The starting design was a 68-residue minibinder against a cyclophilin-like domain-containing protein from Chryseobacterium. All structures and binding outcomes here were computed, with nothing measured experimentally.

Target sequence, possibly one domain of the protein: MKKLLYSFLILSSATVWSQQKLAFADNAIGTVNIFNAKKSVLQVSKTYTAANLPASLKKYSSIFTKGITEYKFKNGENVLDRMSLAEINTQYGLPKDTPVFIGEYEFNDTSILIYPEIIDKGEVKDHNGKKTLFVTLR

Starting binder: DPLDFIFFQFRRFVFFLRLFLRRRLREAEEEGNEEEAERIERLLEILERIMHRAREEYERMKREEEQQ

Computed backbone of the complex, before any changes:
């Protein structure tokens, strides 16, 4: 029994360490795993390295250190909801310009759009004396 | 603006309902309840379509207000 529990804890630790890779579609940030699960409406368009980010993404270069995959909606129609981080802050009763943590990334520009579909949960914690939203990705 | 208020409240409701349904989906999957999991997945798909339609309608109404 103890050997089975130890094996389970090791496997759980490995799965928790699996990192979510950010992706981009229609001016909003998502994740590769969620976008790949939606191939009926999304397809890979381009893959960028951190050195070759398009002009619209260069301000995020500190976040996209491993590059980013761009997807496009099939038939040109975005069928997924998008929200700015400012709008998401207001859902948690926070000032619109409060930085938001998504996974390990700190987003100081809350005009950035994301797909809420990628959110597993949000927690408000004290960070440097301010209540701050920490988003866990699916 | 009453239109903005109504849309914002609906969007807030959808935001948290999605998080709730995602949690219920995880619970159903962990329990092996495939029937409930499929039902929740369909609800999440319906919710996305409703939110998409609501946004399109809100944006159409805002454009009409700006043209007046």
């Amino acid at each position: 029994m103890k050997k089975l529990l130890y094996s389970f804890l090791i496997l759980s630790s490995a799965t928790v360490w699996s990192q979510q890779k950010l992706a981009f579609a229609d001016n909003a940030i998502g994740t590769v795993n969620i976008f790949n699960a939606k191939k009926s409406v999304l397809q890979v368009s381009k893959t960028y390295t951190a050195a070759n980010l398009p002009a619209s993404l260069k301000k995020y270069s500190s976040i996209f250190t491993k590059g980013i995959t761009e997807y496009k909606f099939k038939n040109g129609e975005n069928v997924l909801d998008r929200m700015s981080l400012a709008e998401i802050n207001t859902q948690y009763g926070l000032p619109k310009d409060t930085p938001v943590f998504i996974g390990e990334y700190e987003f100081n520009d809350t005009s950035i759009l994301i797909y809420p579909e990628i959110i597993d949960k949000g927690e408000v914690k004290d960070h440097n004396g301010k209540k701050t939203l920490f988003v866990t990705l699916r | 603006d009453p239109l903005d208020f109504i849309f914002f409240q609906f969007r807030r409701f959808v935001f948290f309902l999605r998080l709730f349904l995602r949690r219920r989906l995880r619970e159903a999957e962990e329990e092996g309840n495939e029937e409930e999991a499929e039902r929740i997945e369909r609800l999440l798909e319906i919710l996305e379509r409703i939110m998409h339609r609501a946004r399109e309608e809100y944006e159409r109404m805002k454009r009409e207000e700006e043209q007046q």

The binder met the target with two helices. On the first, F15, F16 and L19 covered a largely hydrophobic target patch made of M83, I88, Q91, Y92, P116 and I119. Around them, binder arginines formed salt bridges with target acids: R11 with D81 and E87, R18 and R22 with E117, and R26 with D120. The second helix lay along the target loop from E77 to R82.

## Mutant 1: position 11

Changing R to N at position 11 sharply decreased predicted affinity. The arginine had bridged the target's D81 and E87, hydrogen-bonded to the R82 backbone and rested against M83. The mutant could not be placed reliably, suggesting that short, neutral asparagine could not sustain this network.

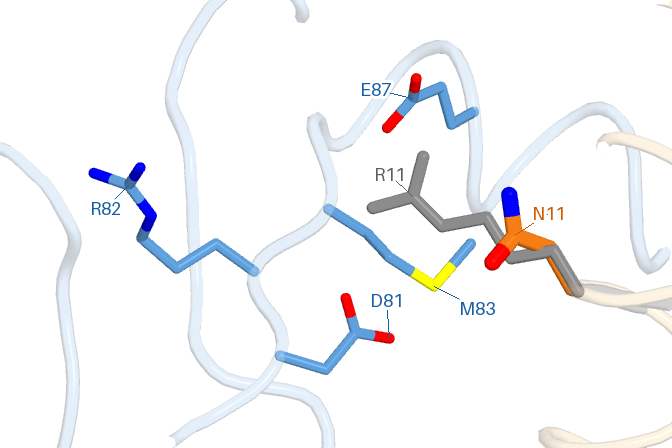
R to N at position 11, overlaid on the earlier pose, with the old side chain gray, the new one orange and target D81, R82, M83 and E87 blue. In every panel, a dashed line is a polar contact in that particular model; the text follows the consensus of the predictions, so the two can differ.

## Mutant 2: positions 19 and 39

The calculation strongly disfavored L to K at position 19 combined with R to E at position 39. L19 had leaned on target I119, while R39 had no lasting target contact. No dependable binding pose emerged. A charge on the hydrophobic patch was a plausible cause, though neither mutation was tried alone.

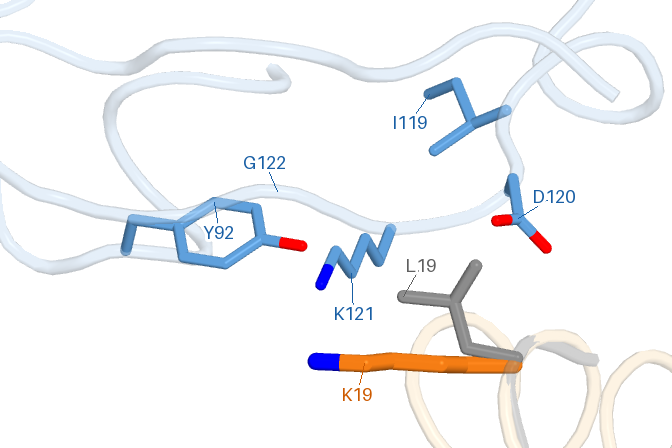
L to K at position 19, with target Y92, I119, D120, K121 and G122.

## Mutant 3: position 18

With R to F at position 18, the design ranked lower. Arginine had touched target P116 and paired with E117, whereas phenylalanine found no stable partner. Binder F15 also lost contact with P116.

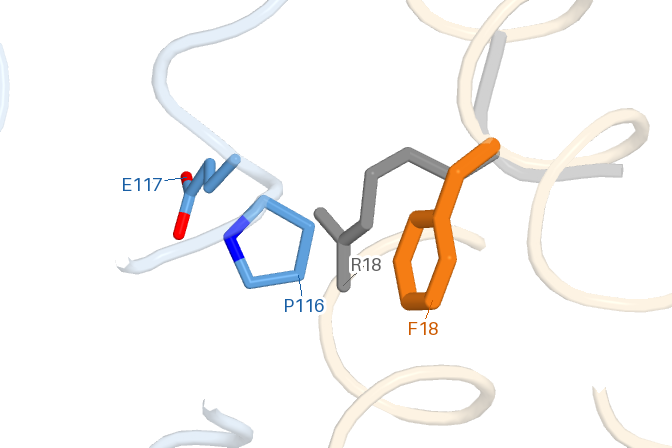
R to F at position 18, beside target P116 and E117.

## Mutant 4: position 22

Predicted affinity increased with R to H at position 22, making this mutant the baseline. Arginine had paired with target E117 but sat close to the positive R138. Histidine hydrogen-bonded to both, and being mostly neutral, probably eased the repulsion. Binder E48 also gained a hydrogen bond to the target's D81 backbone.

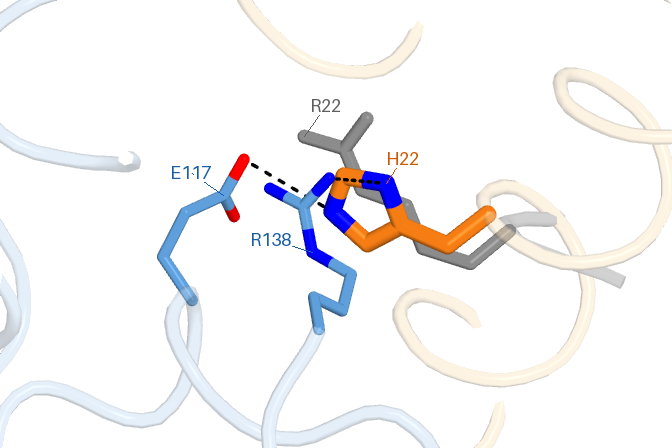
R to H at position 22, with target E117 and R138.

## Mutant 5: position 18

A mutant carrying R to Y at position 18 was predicted to bind far more weakly. In the new baseline, R18 formed salt bridges with target D81 and E117. Tyrosine touched and hydrogen-bonded to E117 but replaced neither bridge. Both aromatic substitutions thus pointed to a need for positive charge here.

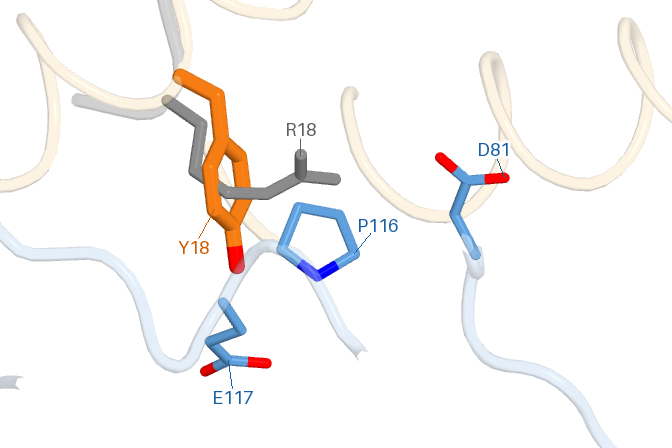
R to Y at position 18, near target D81, P116 and E117.

## Mutant 6: positions 15 and 16

Mutating F to T at both positions 15 and 16 sent the design far lower in rank. F15 had spanned the target's hydrophobic patch, with F16 beside it on Q91 and Y92. The mutant had no trustworthy pose, probably because two small, polar threonines could not cover that surface.

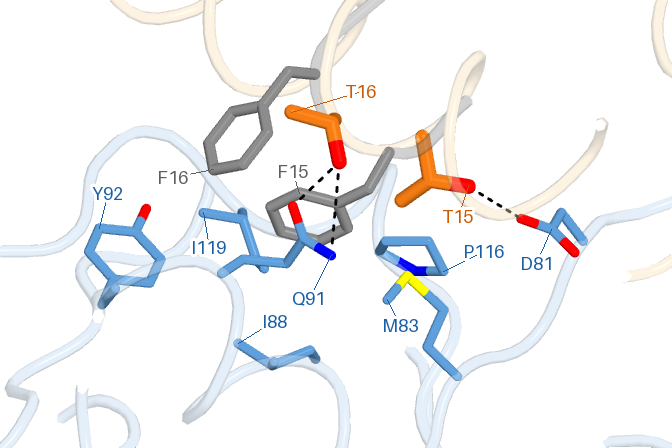
F to T at positions 15 and 16, with target residues including M83, I88, Q91 and Y92.

## Mutant 7: positions 8 and 56

Together, F to V at position 8 and E to K at position 56 left predicted affinity about the same, and neither was kept. Position 8 made no steady contact in either form. K56 turned a like-charge encounter with target E77 into a salt bridge, but the appealing contact brought the pair no net benefit.

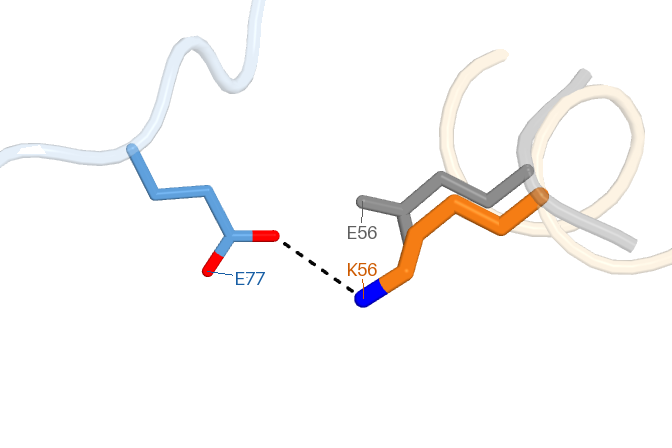
E to K at position 56, beside target E77.

## Mutant 8: position 2

The calculation was essentially indifferent to P to E at position 2, so the baseline stood. Neither residue, at the start of the first helix, engaged the target.

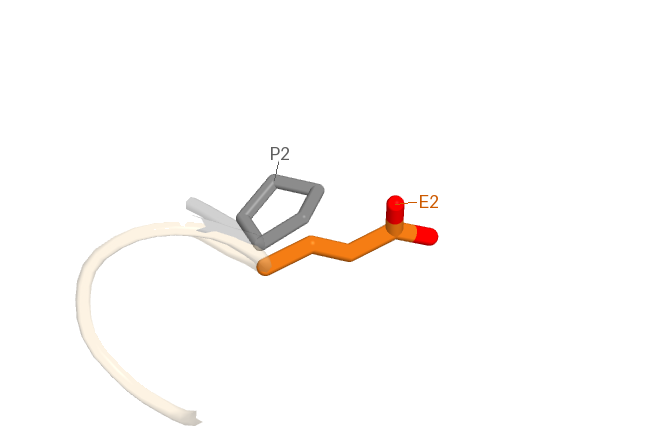
P to E at position 2, with no target residue close enough to show.

## Mutant 9: positions 16 and 48

Combining F to W at position 16 with E to N at position 48 was favored by the calculation, and both entered the baseline. Tryptophan kept the contacts with target Q91 and Y92 using a larger ring system. Asparagine, on the second helix, stayed against target L80 and removed a negative charge near E117. Meanwhile, binder H22 traded its hydrogen bond to E117 for one to the target's I119 backbone. Either mutation, or both, could have supplied the gain.

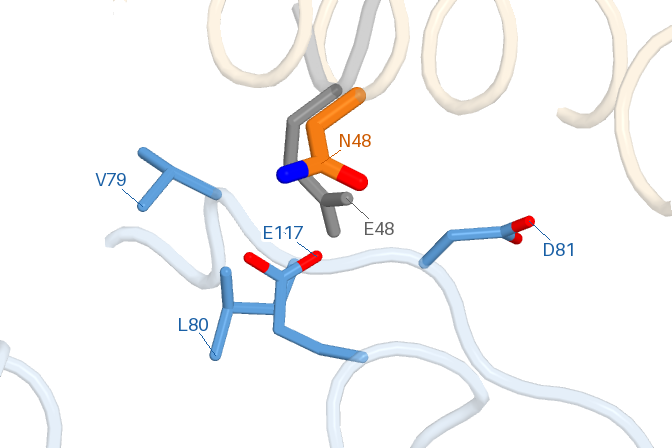
E to N at position 48, with target V79, L80, D81 and E117.

## Mutant 10: positions 26 and 29

Predicted affinity decreased when R to K at position 26 accompanied E to R at position 29. Although still positive, lysine lost the salt bridge to target D120, and position 29 had no persistent contact before or after. Arginine's longer reach may have mattered at position 26, but this pair could not establish that.

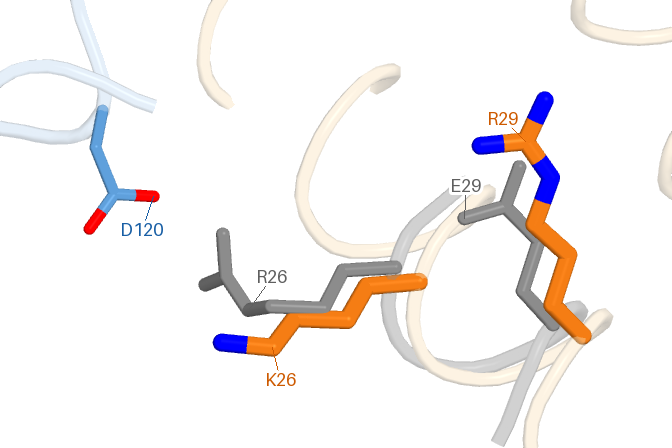
R to K at position 26 and E to R at position 29, with target D120.

## Mutant 11: position 44

The mutation L to M at position 44 was disfavored by the calculation. Leucine had only grazed target E117, and methionine merely brushed R138. The cost may have been indirect, since binder R18 lost its salt bridge to E117 and binder H22 its bond to the I119 backbone.

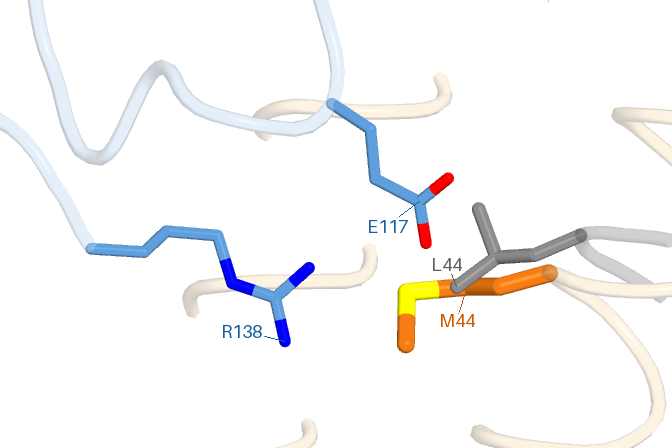
L to M at position 44, near target E117 and R138.

## Mutant 12: position 12

After R to H at position 12, the design ranked about level with the baseline, which was retained. Arginine had lain against target Q91 and bonded to its backbone. Histidine also hydrogen-bonded to Q91, apparently an adequate substitute.

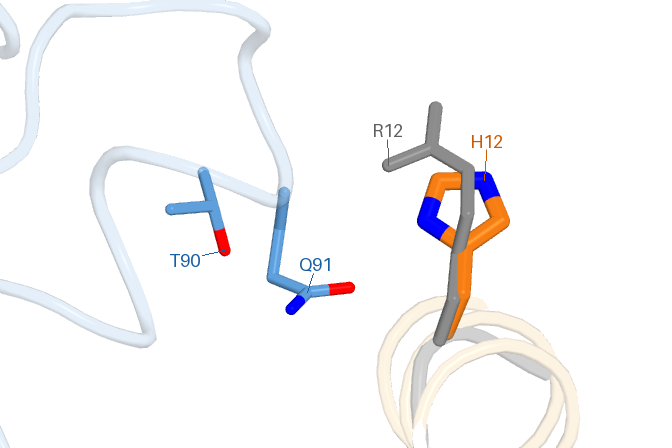
R to H at position 12, with target T90 and Q91.

## Mutant 13: position 52

The design with H to V at position 52 was predicted to bind more tightly and became the baseline. Histidine had scarcely reached target N78, whereas valine settled against V79 and L80, probably a better match for these nonpolar loop residues. Binder N48 gained a hydrogen bond to target E117, although binder R18 gave up its bridge to D81.

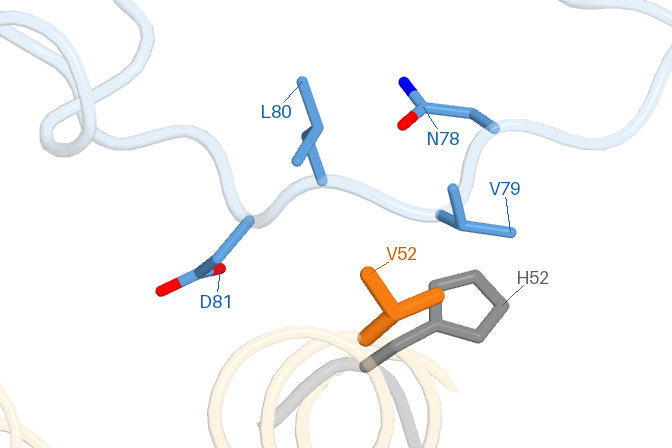
H to V at position 52, with target N78, V79, L80 and D81.

## Mutant 14: position 1

Predicted affinity hardly moved with D to S at position 1, which was not carried forward. Neither side chain made lasting contact with the target from the tip of the chain.

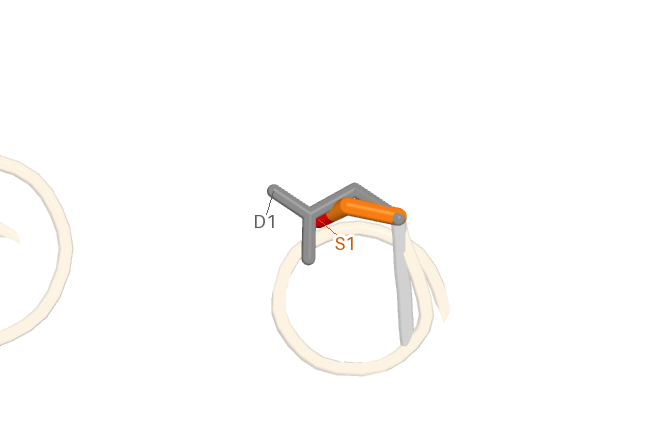
D to S at position 1, with the old binder overlaid on the new pose and no target residue near enough to draw.

## Mutant 15: position 48

Much weaker binding was predicted for N to R at position 48. Asparagine had hydrogen-bonded to target E117 and the D81 backbone, while arginine bonded to the V79 backbone and lay against V79 and L80. Binder R55 gained a salt bridge to target D81, but binder R18 lost its bridge to E117 and H22 its bond to I119. The long, charged side chain seemed to unsettle the neighboring network.

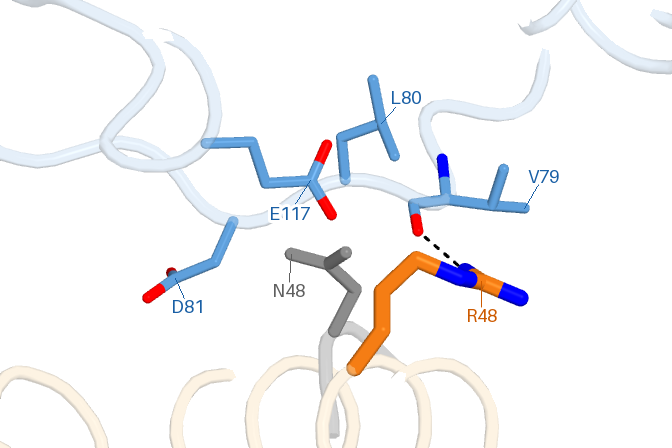
N to R at position 48, among target V79, L80, D81 and E117.

## Mutant 16: position 52

Changing V to E at position 52 produced a lower-ranking design. Glutamate still touched target V79 but lost L80, and binder N48 let go of L80 and the D81 backbone. Like the comparison with histidine, this suggested a preference for a compact nonpolar residue.

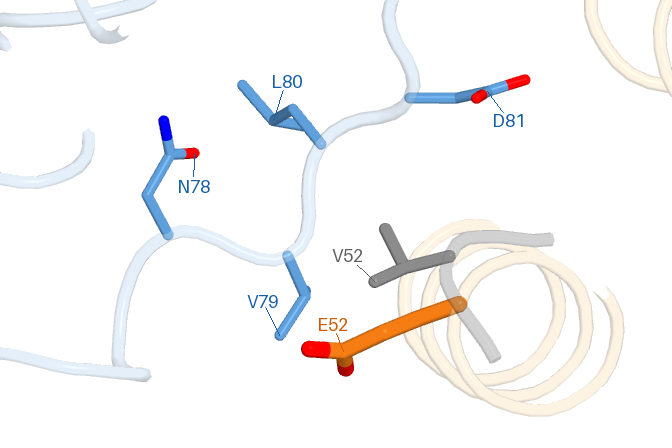
V to E at position 52, with target N78, V79, L80 and D81.

The best design overall was mutant 13, which ranked far higher than the start and had a confidently predicted interface. It carried R to H at position 22, F to W at position 16, E to N at position 48 and H to V at position 52.

Final binder: DPLDFIFFQFRRFVFWLRLFLHRRLREAEEEGNEEEAERIERLLEILNRIMVRAREEYERMKREEEQQ

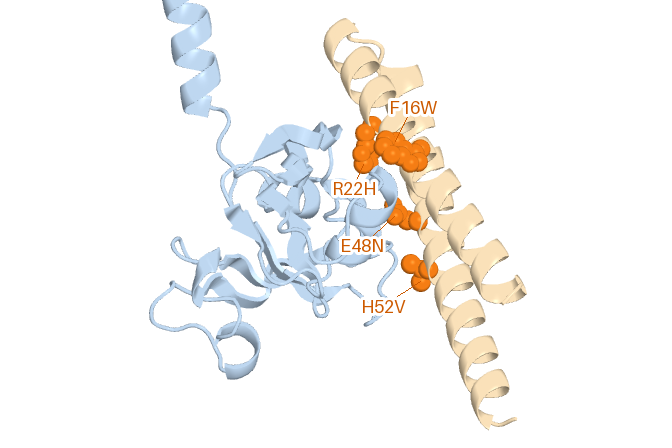
The final complex, with the target pale blue, the binder pale orange and side chains that differ from the start as orange spheres.

Against this target, the predictions favored a hydrophobic center on the binder's first helix: aromatic rings at positions 15 and 16 and leucine at 19, covering target M83, I88, Q91, Y92 and I119. Around it they favored arginines at binder positions 11, 18 and probably 26 to meet the target's acids, but histidine at 22, where target R138 lay close. On the second helix, the preferred design offered a small, neutral hydrogen-bonding residue at 48 and a compact hydrophobic one at 52, against target V79 and L80.

The calculations argued against removing the positive charge at binder positions 11 or 18, making the hydrophobic center polar, or placing methionine at 44, arginine at 48 or glutamate at 52. The mutations tried at positions 1, 2 and 12, and at 8 and 56 together, made little predicted difference.